Designing a nanobody against an Asn/Gln amidotransferase domain-containing protein

Target, from a Deltaproteobacteria bacterium: MAAWIFEFVADVLEQRTDLDKLEARGTVRLALKEAGLDARTVTGEQMQVMLEKVMPNEIRSRGVDDPDGVCTGIVTALKESDLESSAGEGESPESIFRRLAQG

Starting nanobody, numbered sequentially along the chain: DVQLQESGGGSVQAGGSLTLSCTASGLDFSNFNTGWYRQAPGKERELIATIFRSGGTGYKDSVQGRFIITRDNTGDNTKSTVTLQMNRLKPEDTAVYYCNTFDFKTLRKTWGQGTRVTVSS

Structure prediction before any mutation:
């Protein structure tokens, strides 16, 4: 299985911040783990929830300026990509959103 | 102004191989995600292979193990090439193949004009 969504998001994060390749990839993996998601299987919709609910704090703690703006830009880039491949794998985006919103 | 040009298309018998190339004027592919798409007659264009800026690759299940995407920047700093090696071709692979780049700064996609691949049974 190709990890297209993870690879795409890590690339955009590296390009839009001062994080290097390893830092960007590690940050995305950590944020996915915090959201209960797996980089190998995450869908675009699940990733969008992670980028909205988890990633801003993760990159703020790493000194990234405008964390909310960076994350919004990544979501926009992901939506413009053609990488969305499967629906219904794992937890629904709505379930993830509710879980993360409750803390 | 970025322009992409695909080459390497042609006719081949089933089981054969072809190598497609995508070249760009005015940019370095190592700064972009580059994808190969194909469009069979009467079907929608589909993404089949991607090489990310990081060097990671992704493939659609229908081509996994048969197609290999690579990026080569050696020897020519003003020009780079993304290549799709297509092995064990099947008649179902008959399509027009397009390369595409995605610019993270502008959120724009740039398309080539396509190269035709025909696989005869």
């Amino acid at each position: 299985m190709a990890a297209w969504i993870f690879e795409f998001v890590a690339d955009v994060l590296e390009q839009r911040t001062d994080l290097d390749k390893l830092e960007a990839r590690g940050t995305v993996r950590l944020a996915l783990k915090e959201a209960g998601l797996d980089a190998r299987t995450v869908t675009g919709e699940q990733m969008q929830v992670m980028l909205e609910k988890v990633m801003p704090n993760e990159i703020r703690s790493r000194g990234v300026d405008d964390p909310d703006g960076v994350c919004t830009g990544i979501v926009t880039a992901l939506k413009e990509s053609d990488l969305e491949s499967s629906a219904g794998e794992g937890e629904s985006p709505e379930s993830i959103f509710r879980r993360l919103a409750q803390g | 102004d970025v322009q992409l040009q695909e080459s390497g298309g042609g006719s081949v018998q089933a089981g054969g191989s072809l190598t497609l190339s995508c070249t760009a004027s005015g940019l370095d592919f190592s700064n972009f995600n580059t994808g190969w798409y194909r469009q069979a007659p009467g079907k929608e264009r589909e993404l089949i292979a991607t090489i990310f800026r990081s060097g990671g690759t992704g493939y659609k299940d229908s081509v996994q193990g048969r197609f290999i995407i690579t990026r080569d920047n050696t020897g020519d700093n003003t020009k780079s090439t993304v290549t799709l090696q297509m092995n064990r071709l099947k008649p179902e692979d008959t399509a027009v193949y397009y390369c595409n780049t995605f610019d993270f700064k502008t959120l724009r996609k740039t398309w080539g004009q396509g190269t035709r691949v025909t696989v005869s049974s």

Every structure and effect described here is computed, not measured.

1. Is phenylalanine in place of Gly56 a good idea or a bad one for binding? Neither, really: predicted binding holds steady. In CDR2, glycine only grazes the target's Glu7. The ring packs against it, but the binder's Arg53 loses a backbone hydrogen bond to target Asp11, perhaps cancelling the gain. The starting design stays.

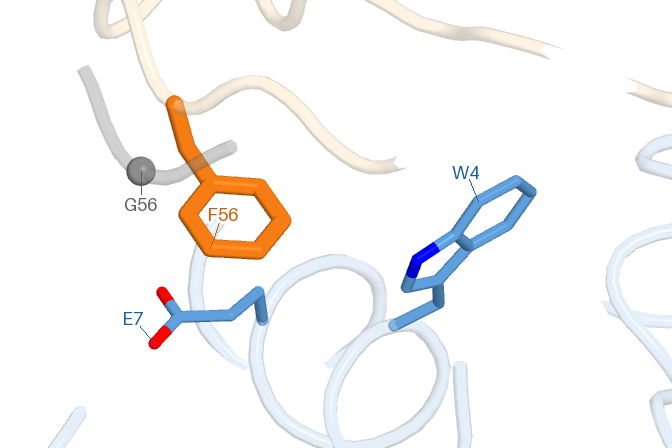
Phenylalanine in place of Gly56 near target Trp4 and Glu7, with the old side chain gray, the new one orange and target residues blue. The close-ups each come from a single predicted structure, whose polar contacts are dashed; the discussion ignores those that don't recur across predictions.

2. Does methionine in place of Phe52 improve or worsen binding? It worsens it, by prediction, so phenylalanine stays. This CDR2 ring lies against the target's Trp4, Glu7 and Phe8, whereas the methionine design cannot be placed reliably. A flexible chain is probably a poor substitute for a flat ring among aromatic neighbours.

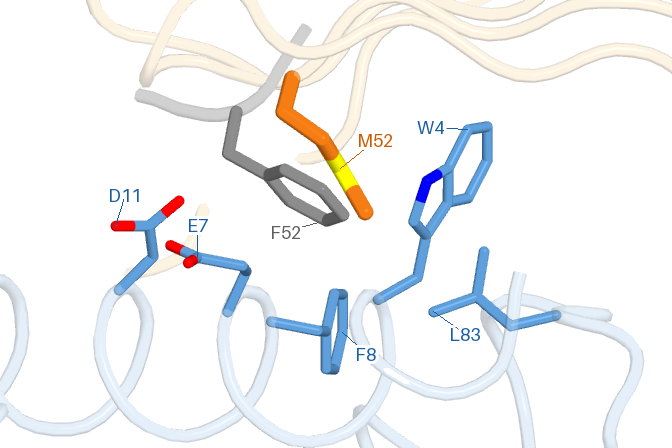
Methionine in place of Phe52, with target Trp4, Glu7, Phe8, Asp11 and Leu83.

3. How does valine in place of Phe102 look? Poor: modelled binding deteriorates, and the replacement is dropped. From CDR3, phenylalanine rests on the target's Phe8 and Glu80. No dependable pose emerges with valine, which may be too short to span them.

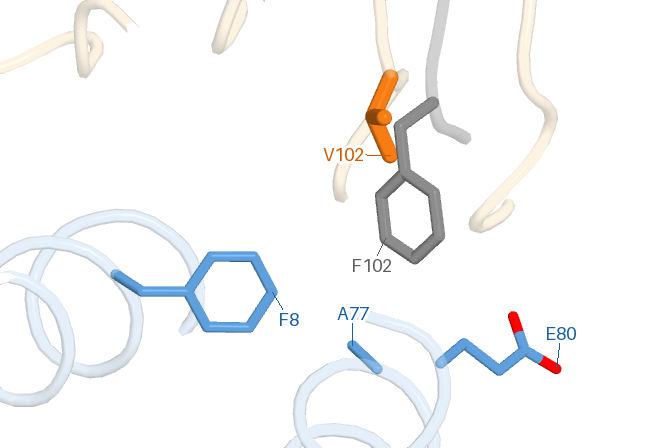
Valine in place of Phe102, with target Phe8, Ala77 and Glu80.

4. Should lysine in place of Arg53 be avoided? Not necessarily: it is predicted to be neutral, though arginine stays. Lysine gives up a salt bridge to the target's Glu14 and one of two hydrogen bonds with Asp11, and it hydrogen-bonds to Gln15 instead of packing there. That salt bridge appears dispensable.

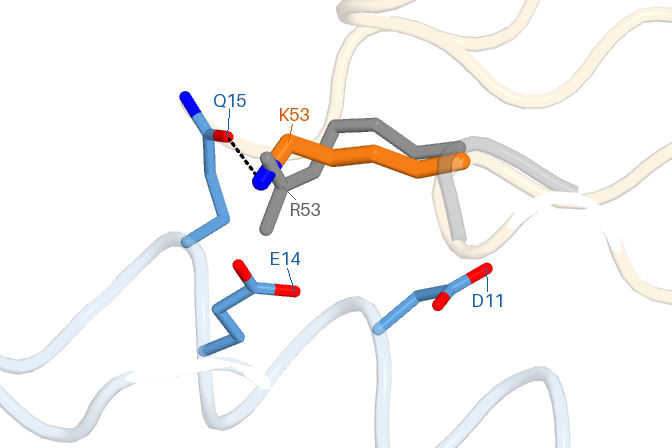
Lysine in place of Arg53, with target Asp11, Glu14 and Gln15.

5. With phenylalanine in place of Tyr59, does binding go down? No, it is expected to stay level, and the design is set aside. This CDR2 tyrosine hardly reaches the target's Trp4, so its hydroxyl probably contributes little. Phenylalanine makes a backbone hydrogen bond to Trp4, without evident benefit.

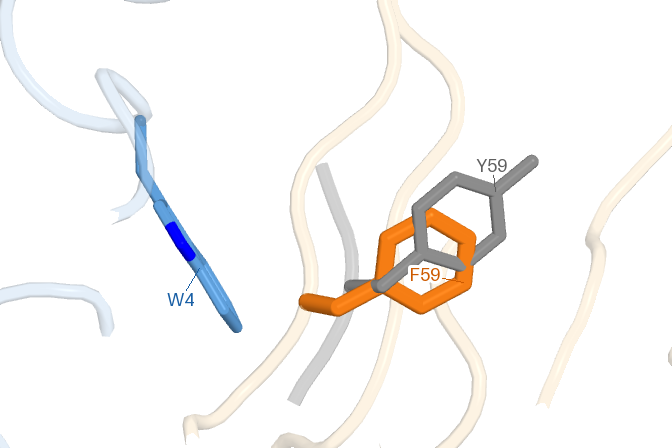
Phenylalanine in place of Tyr59, with target Trp4.

6. Is alanine in place of Ser54 a good idea or a bad one? Neither: computed binding is about the same, and serine stays. This CDR2 serine hydrogen-bonds to the target's Glu7 and, through backbone, to Asp11 and Lys21. Alanine merely brushes the last two, while the binder's Phe102 gains contact with target Ser81. Serine's bonds may be worth little, since water can supply similar ones.

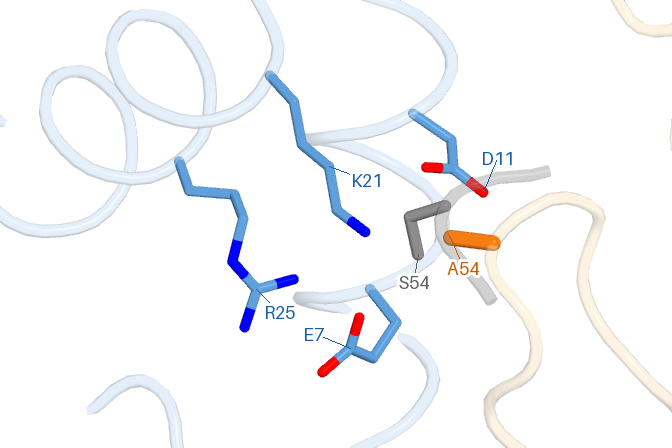
Alanine in place of Ser54, with target Glu7, Asp11, Lys21 and Arg25.

7. Does tyrosine in place of Phe104 improve or worsen binding? It improves predicted binding, giving the best design so far. This CDR3 residue keeps its packing on the target's Phe8 and Val12 and its backbone hydrogen bond to Arg16. It now also packs on Asp11 and Gln15 and hydrogen-bonds to Asp11, suggesting that a hydroxyl suits the polar rim of this greasy patch. Elsewhere, binder Lys60 gains a salt bridge to target Glu84, and binder Phe102 reaches target Ser81.

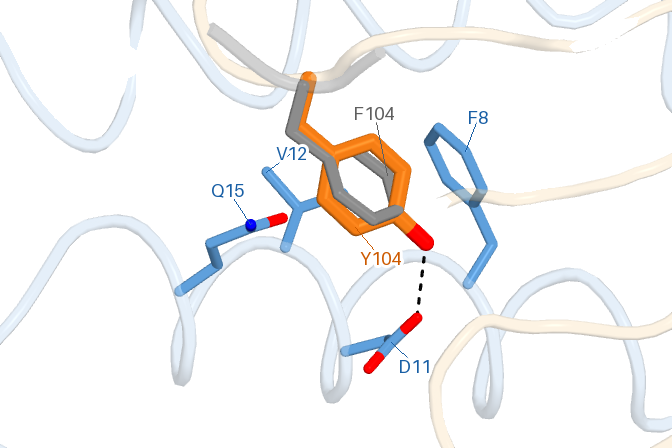
Tyrosine in place of Phe104, with target Phe8, Asp11, Val12 and Gln15.

8. How does phenylalanine in place of Gly56 look alongside Tyr104? Promising: modelled binding improves, and the replacement is kept. Glycine has no stable contact, while the ring now covers the target's Trp4 as well as Glu7. Binder Ser54 gains packing on target Asp11, although binder Leu47 and Phe52 leave target Leu83 and Trp4, respectively. Reaching Trp4 may be what separates this design from the first: a replacement's value can depend on its background.

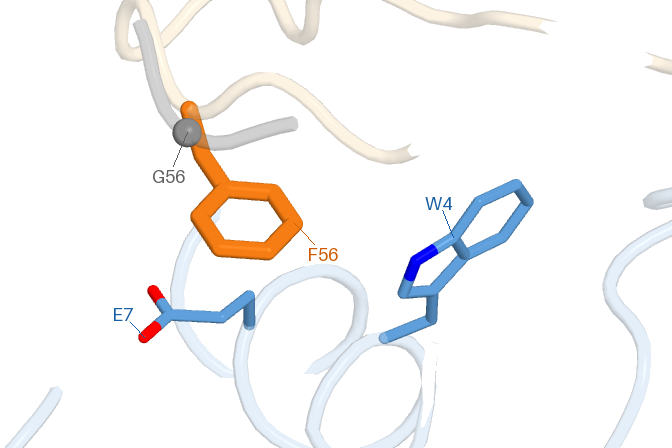
Phenylalanine in place of Gly56, with target Trp4 and Glu7.

9. Should tyrosine in place of Phe102, with asparagine in place of Lys109, be avoided? Yes: predicted binding drops sharply, and both are discarded. Phe102 packs on the target's Phe8, Ala77 and Glu80, while Lys109, also in CDR3, bonds to the Glu80 backbone and forms a salt bridge with Asp82. The new pose is uncertain. A buried hydroxyl or the lost charge could each be responsible.

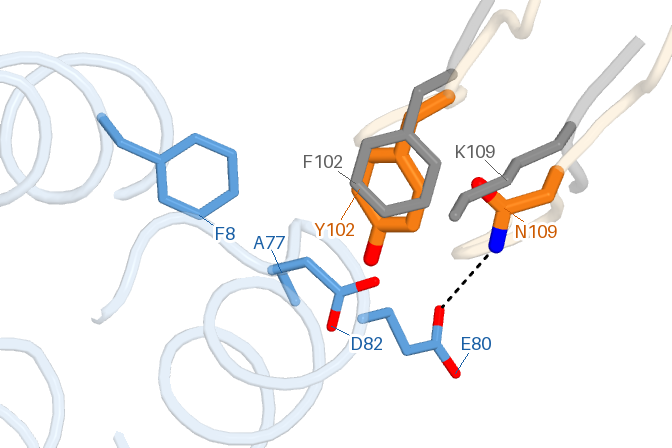
Tyrosine in place of Phe102 and asparagine in place of Lys109, with target Phe8, Ala77, Glu80 and Asp82.

10. With lysine in place of Asn33 and glycine in place of Lys105, does binding go down? No, it is predicted to rise, and both carry forward. In CDR1, asparagine scarcely meets the target's Phe8, whereas the longer lysine packs on it and hydrogen-bonds to the Ser81 backbone. In CDR3, glycine trades packing on target Gln15 for a faint touch on Arg16. Binder Leu47 and Leu107 lose target Trp4 and Thr76, respectively. Neither replacement can be credited alone.

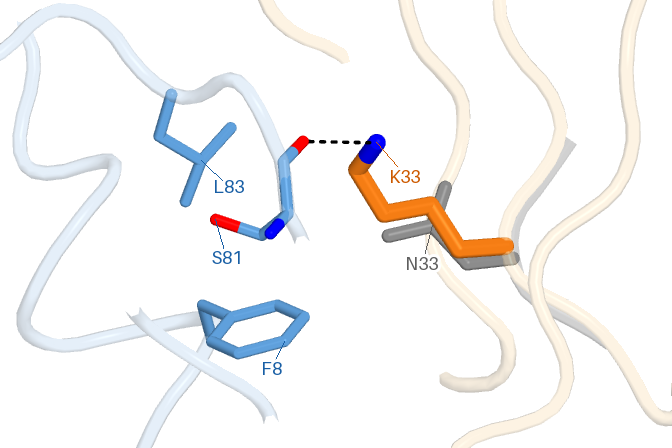
Lysine in place of Asn33, with target Phe8, Ser81 and Leu83.

11. Is tryptophan in place of Phe102, with phenylalanine in place of Leu107, a good idea or a bad one? A bad one: computed binding falls steeply, so neither stays. Phe102 fits against the target's Phe8, Ala77, Glu80 and Ser81, and Leu107 rests on Ala77. The design has no trustworthy pose, but enlarging two CDR3 residues that share Ala77 plausibly crowds that helix.

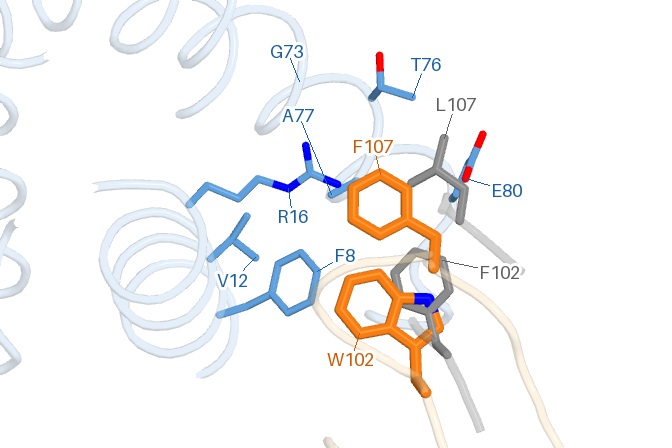
Tryptophan in place of Phe102 and phenylalanine in place of Leu107, with target residues including Phe8, Thr76, Ala77 and Glu80.

12. Does tyrosine in place of Leu107 improve or worsen binding? It greatly worsens predicted binding and is dropped. Tyrosine keeps the target's Ala77, adds Arg16 and Gly73, and hydrogen-bonds to the Gly73 backbone. The binder also regains packing on target Trp4, but its Arg53 and Ser54 lose their packing on target Asp11, and Arg53 its salt bridge there. The bulky ring may shift the whole binder, so extra local contacts can mislead.

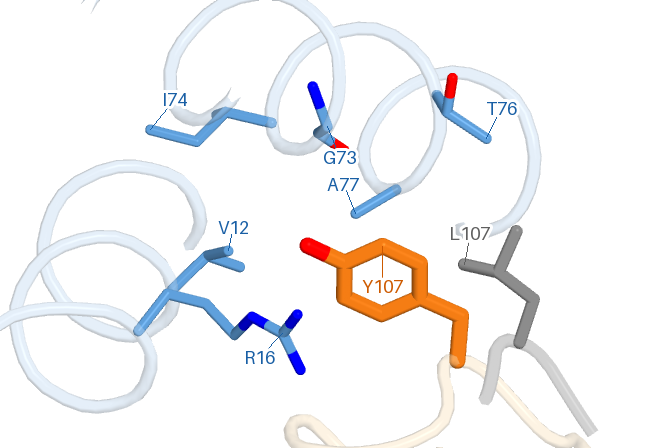
Tyrosine in place of Leu107, with target residues including Arg16, Gly73 and Ala77.

13. How does threonine in place of Phe56 look? Very poor: modelled binding weakens greatly, so phenylalanine remains. Threonine touches the target's Glu7 but misses Trp4, which binder Leu47 and Phe52 pick up instead. Binder Lys33 loses its bond to target Ser81, and packing on target Leu83 and Asp11 thins. A ring covering Trp4 from here seems to steady the wider interface.

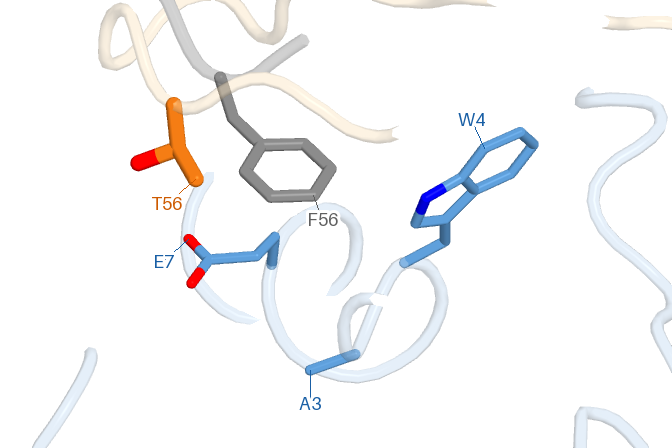
Threonine in place of Phe56, with target Ala3, Trp4 and Glu7.

14. Should tyrosine in place of Phe52, with leucine in place of Tyr104, be avoided? Yes: expected binding is far weaker, and neither is kept. Tyr52 hydrogen-bonds to the target's Trp4 backbone but gives up Leu83. Leu104 holds target Phe8, Val12 and Arg16 but loses Asp11 and Gln15, and binder Lys33 again releases target Ser81. Either replacement could explain the decline.

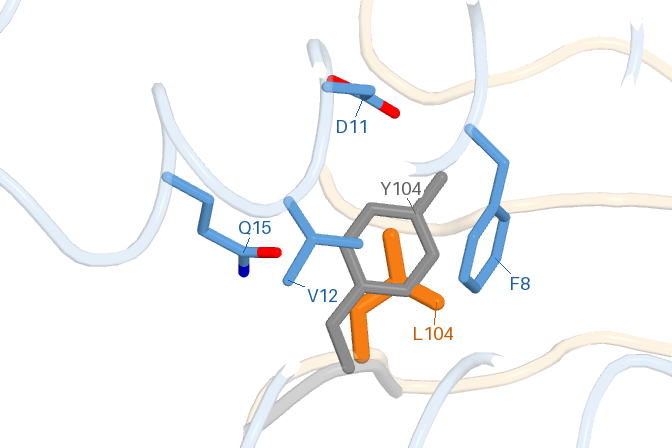
Leucine in place of Tyr104, with target Phe8, Asp11, Val12 and Gln15.

15. With only tyrosine in place of Phe52, does binding go down? Yes, steeply in the prediction, so phenylalanine stays on the target's Glu7, Phe8 and Leu83. The tyrosine design has no reliable pose, but this snug, largely nonpolar site may lack room for a hydroxyl. This replacement could account for the previous decline, leaving the effect of Leu104 unknown.

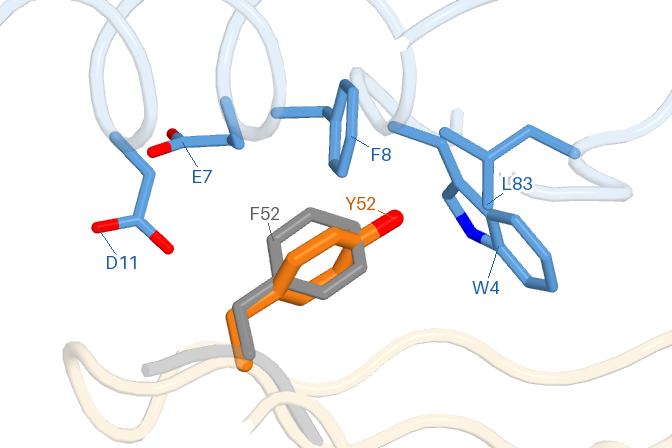
Tyrosine in place of Phe52, laid onto the earlier design's pose, with target Trp4, Glu7, Phe8, Asp11 and Leu83.

16. Is valine in place of Leu107 a good idea or a bad one? A good one: predicted affinity rises, making this the best design so far. Leucine packs only on the target's Ala77, while valine also meets Thr76 and Glu80. A compact side chain probably lets CDR3 settle closer to this helix, which fits the poor showing of larger rings here.

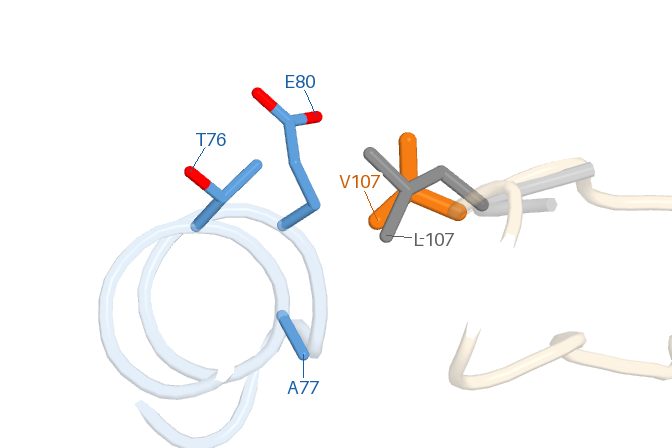
Valine in place of Leu107, with target Thr76, Ala77 and Glu80.

17. Does valine in place of Phe52, with aspartate in place of Lys109, improve or worsen binding? It makes computed binding much worse, and both are dropped. The pose is unresolved, so the cause is conjecture. Valine removes the ring that packs on the target's Glu7, Phe8 and Leu83, while aspartate would put a negative charge beside target Glu80 and Asp82, where lysine made a salt bridge.

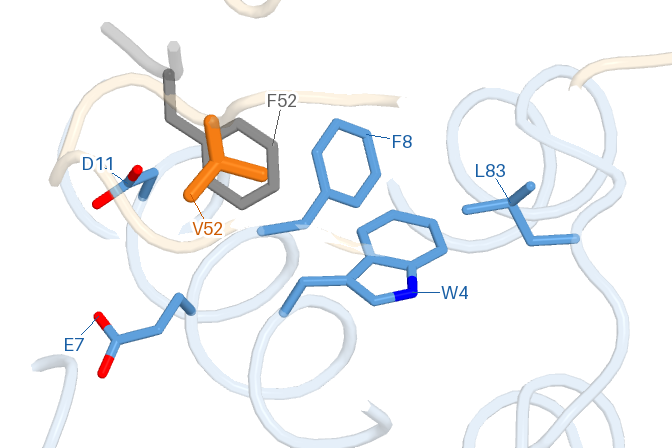
Valine in place of Phe52, with target Trp4, Glu7, Phe8, Asp11 and Leu83.

The best design overall is the sixteenth, carrying Lys33, Phe56, Tyr104, Gly105 and Val107. It is predicted to bind far better than the start, with a confidently modelled interface.

Final nanobody: DVQLQESGGGSVQAGGSLTLSCTASGLDFSNFKTGWYRQAPGKERELIATIFRSGFTGYKDSVQGRFIITRDNTGDNTKSTVTLQMNRLKPEDTAVYYCNTFDYGTVRKTWGQGTRVTVSS

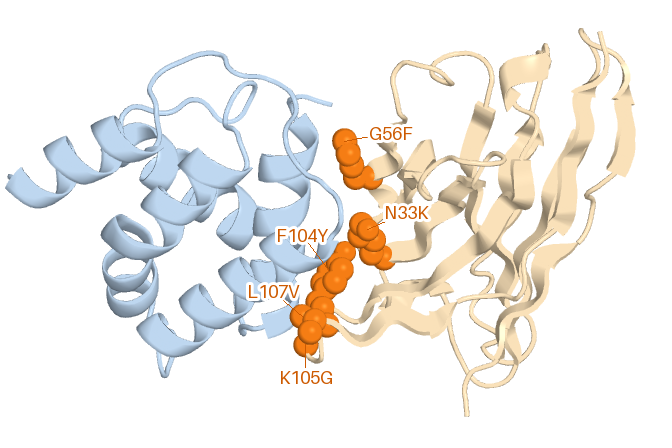
The final complex, with the target pale blue, the binder pale orange and side chains that differ from the start as orange spheres.

The predictions favor a binder that surrounds the target's Phe8 with rings: phenylalanine at 52 and 102, and tyrosine at 104, where it can also bond to target Asp11. They favor another phenylalanine at 56 to cover target Trp4, and a small, branched valine at 107 against target Thr76, Ala77 and Glu80.

Around this core, binder Tyr37 and Lys109 engage target Asp82, and binder Lys33 reaches target Phe8, Ser81 and Leu83, though none was tested alone. Binder positions 53, 54 and 59 tolerated conservative replacements in the starting design. The predictions argue against methionine or tyrosine at 52, valine at 102, threonine at 56 and a bulky ring at 107, and, less certainly, against enlarging Phe102 or removing the positive charge at 109.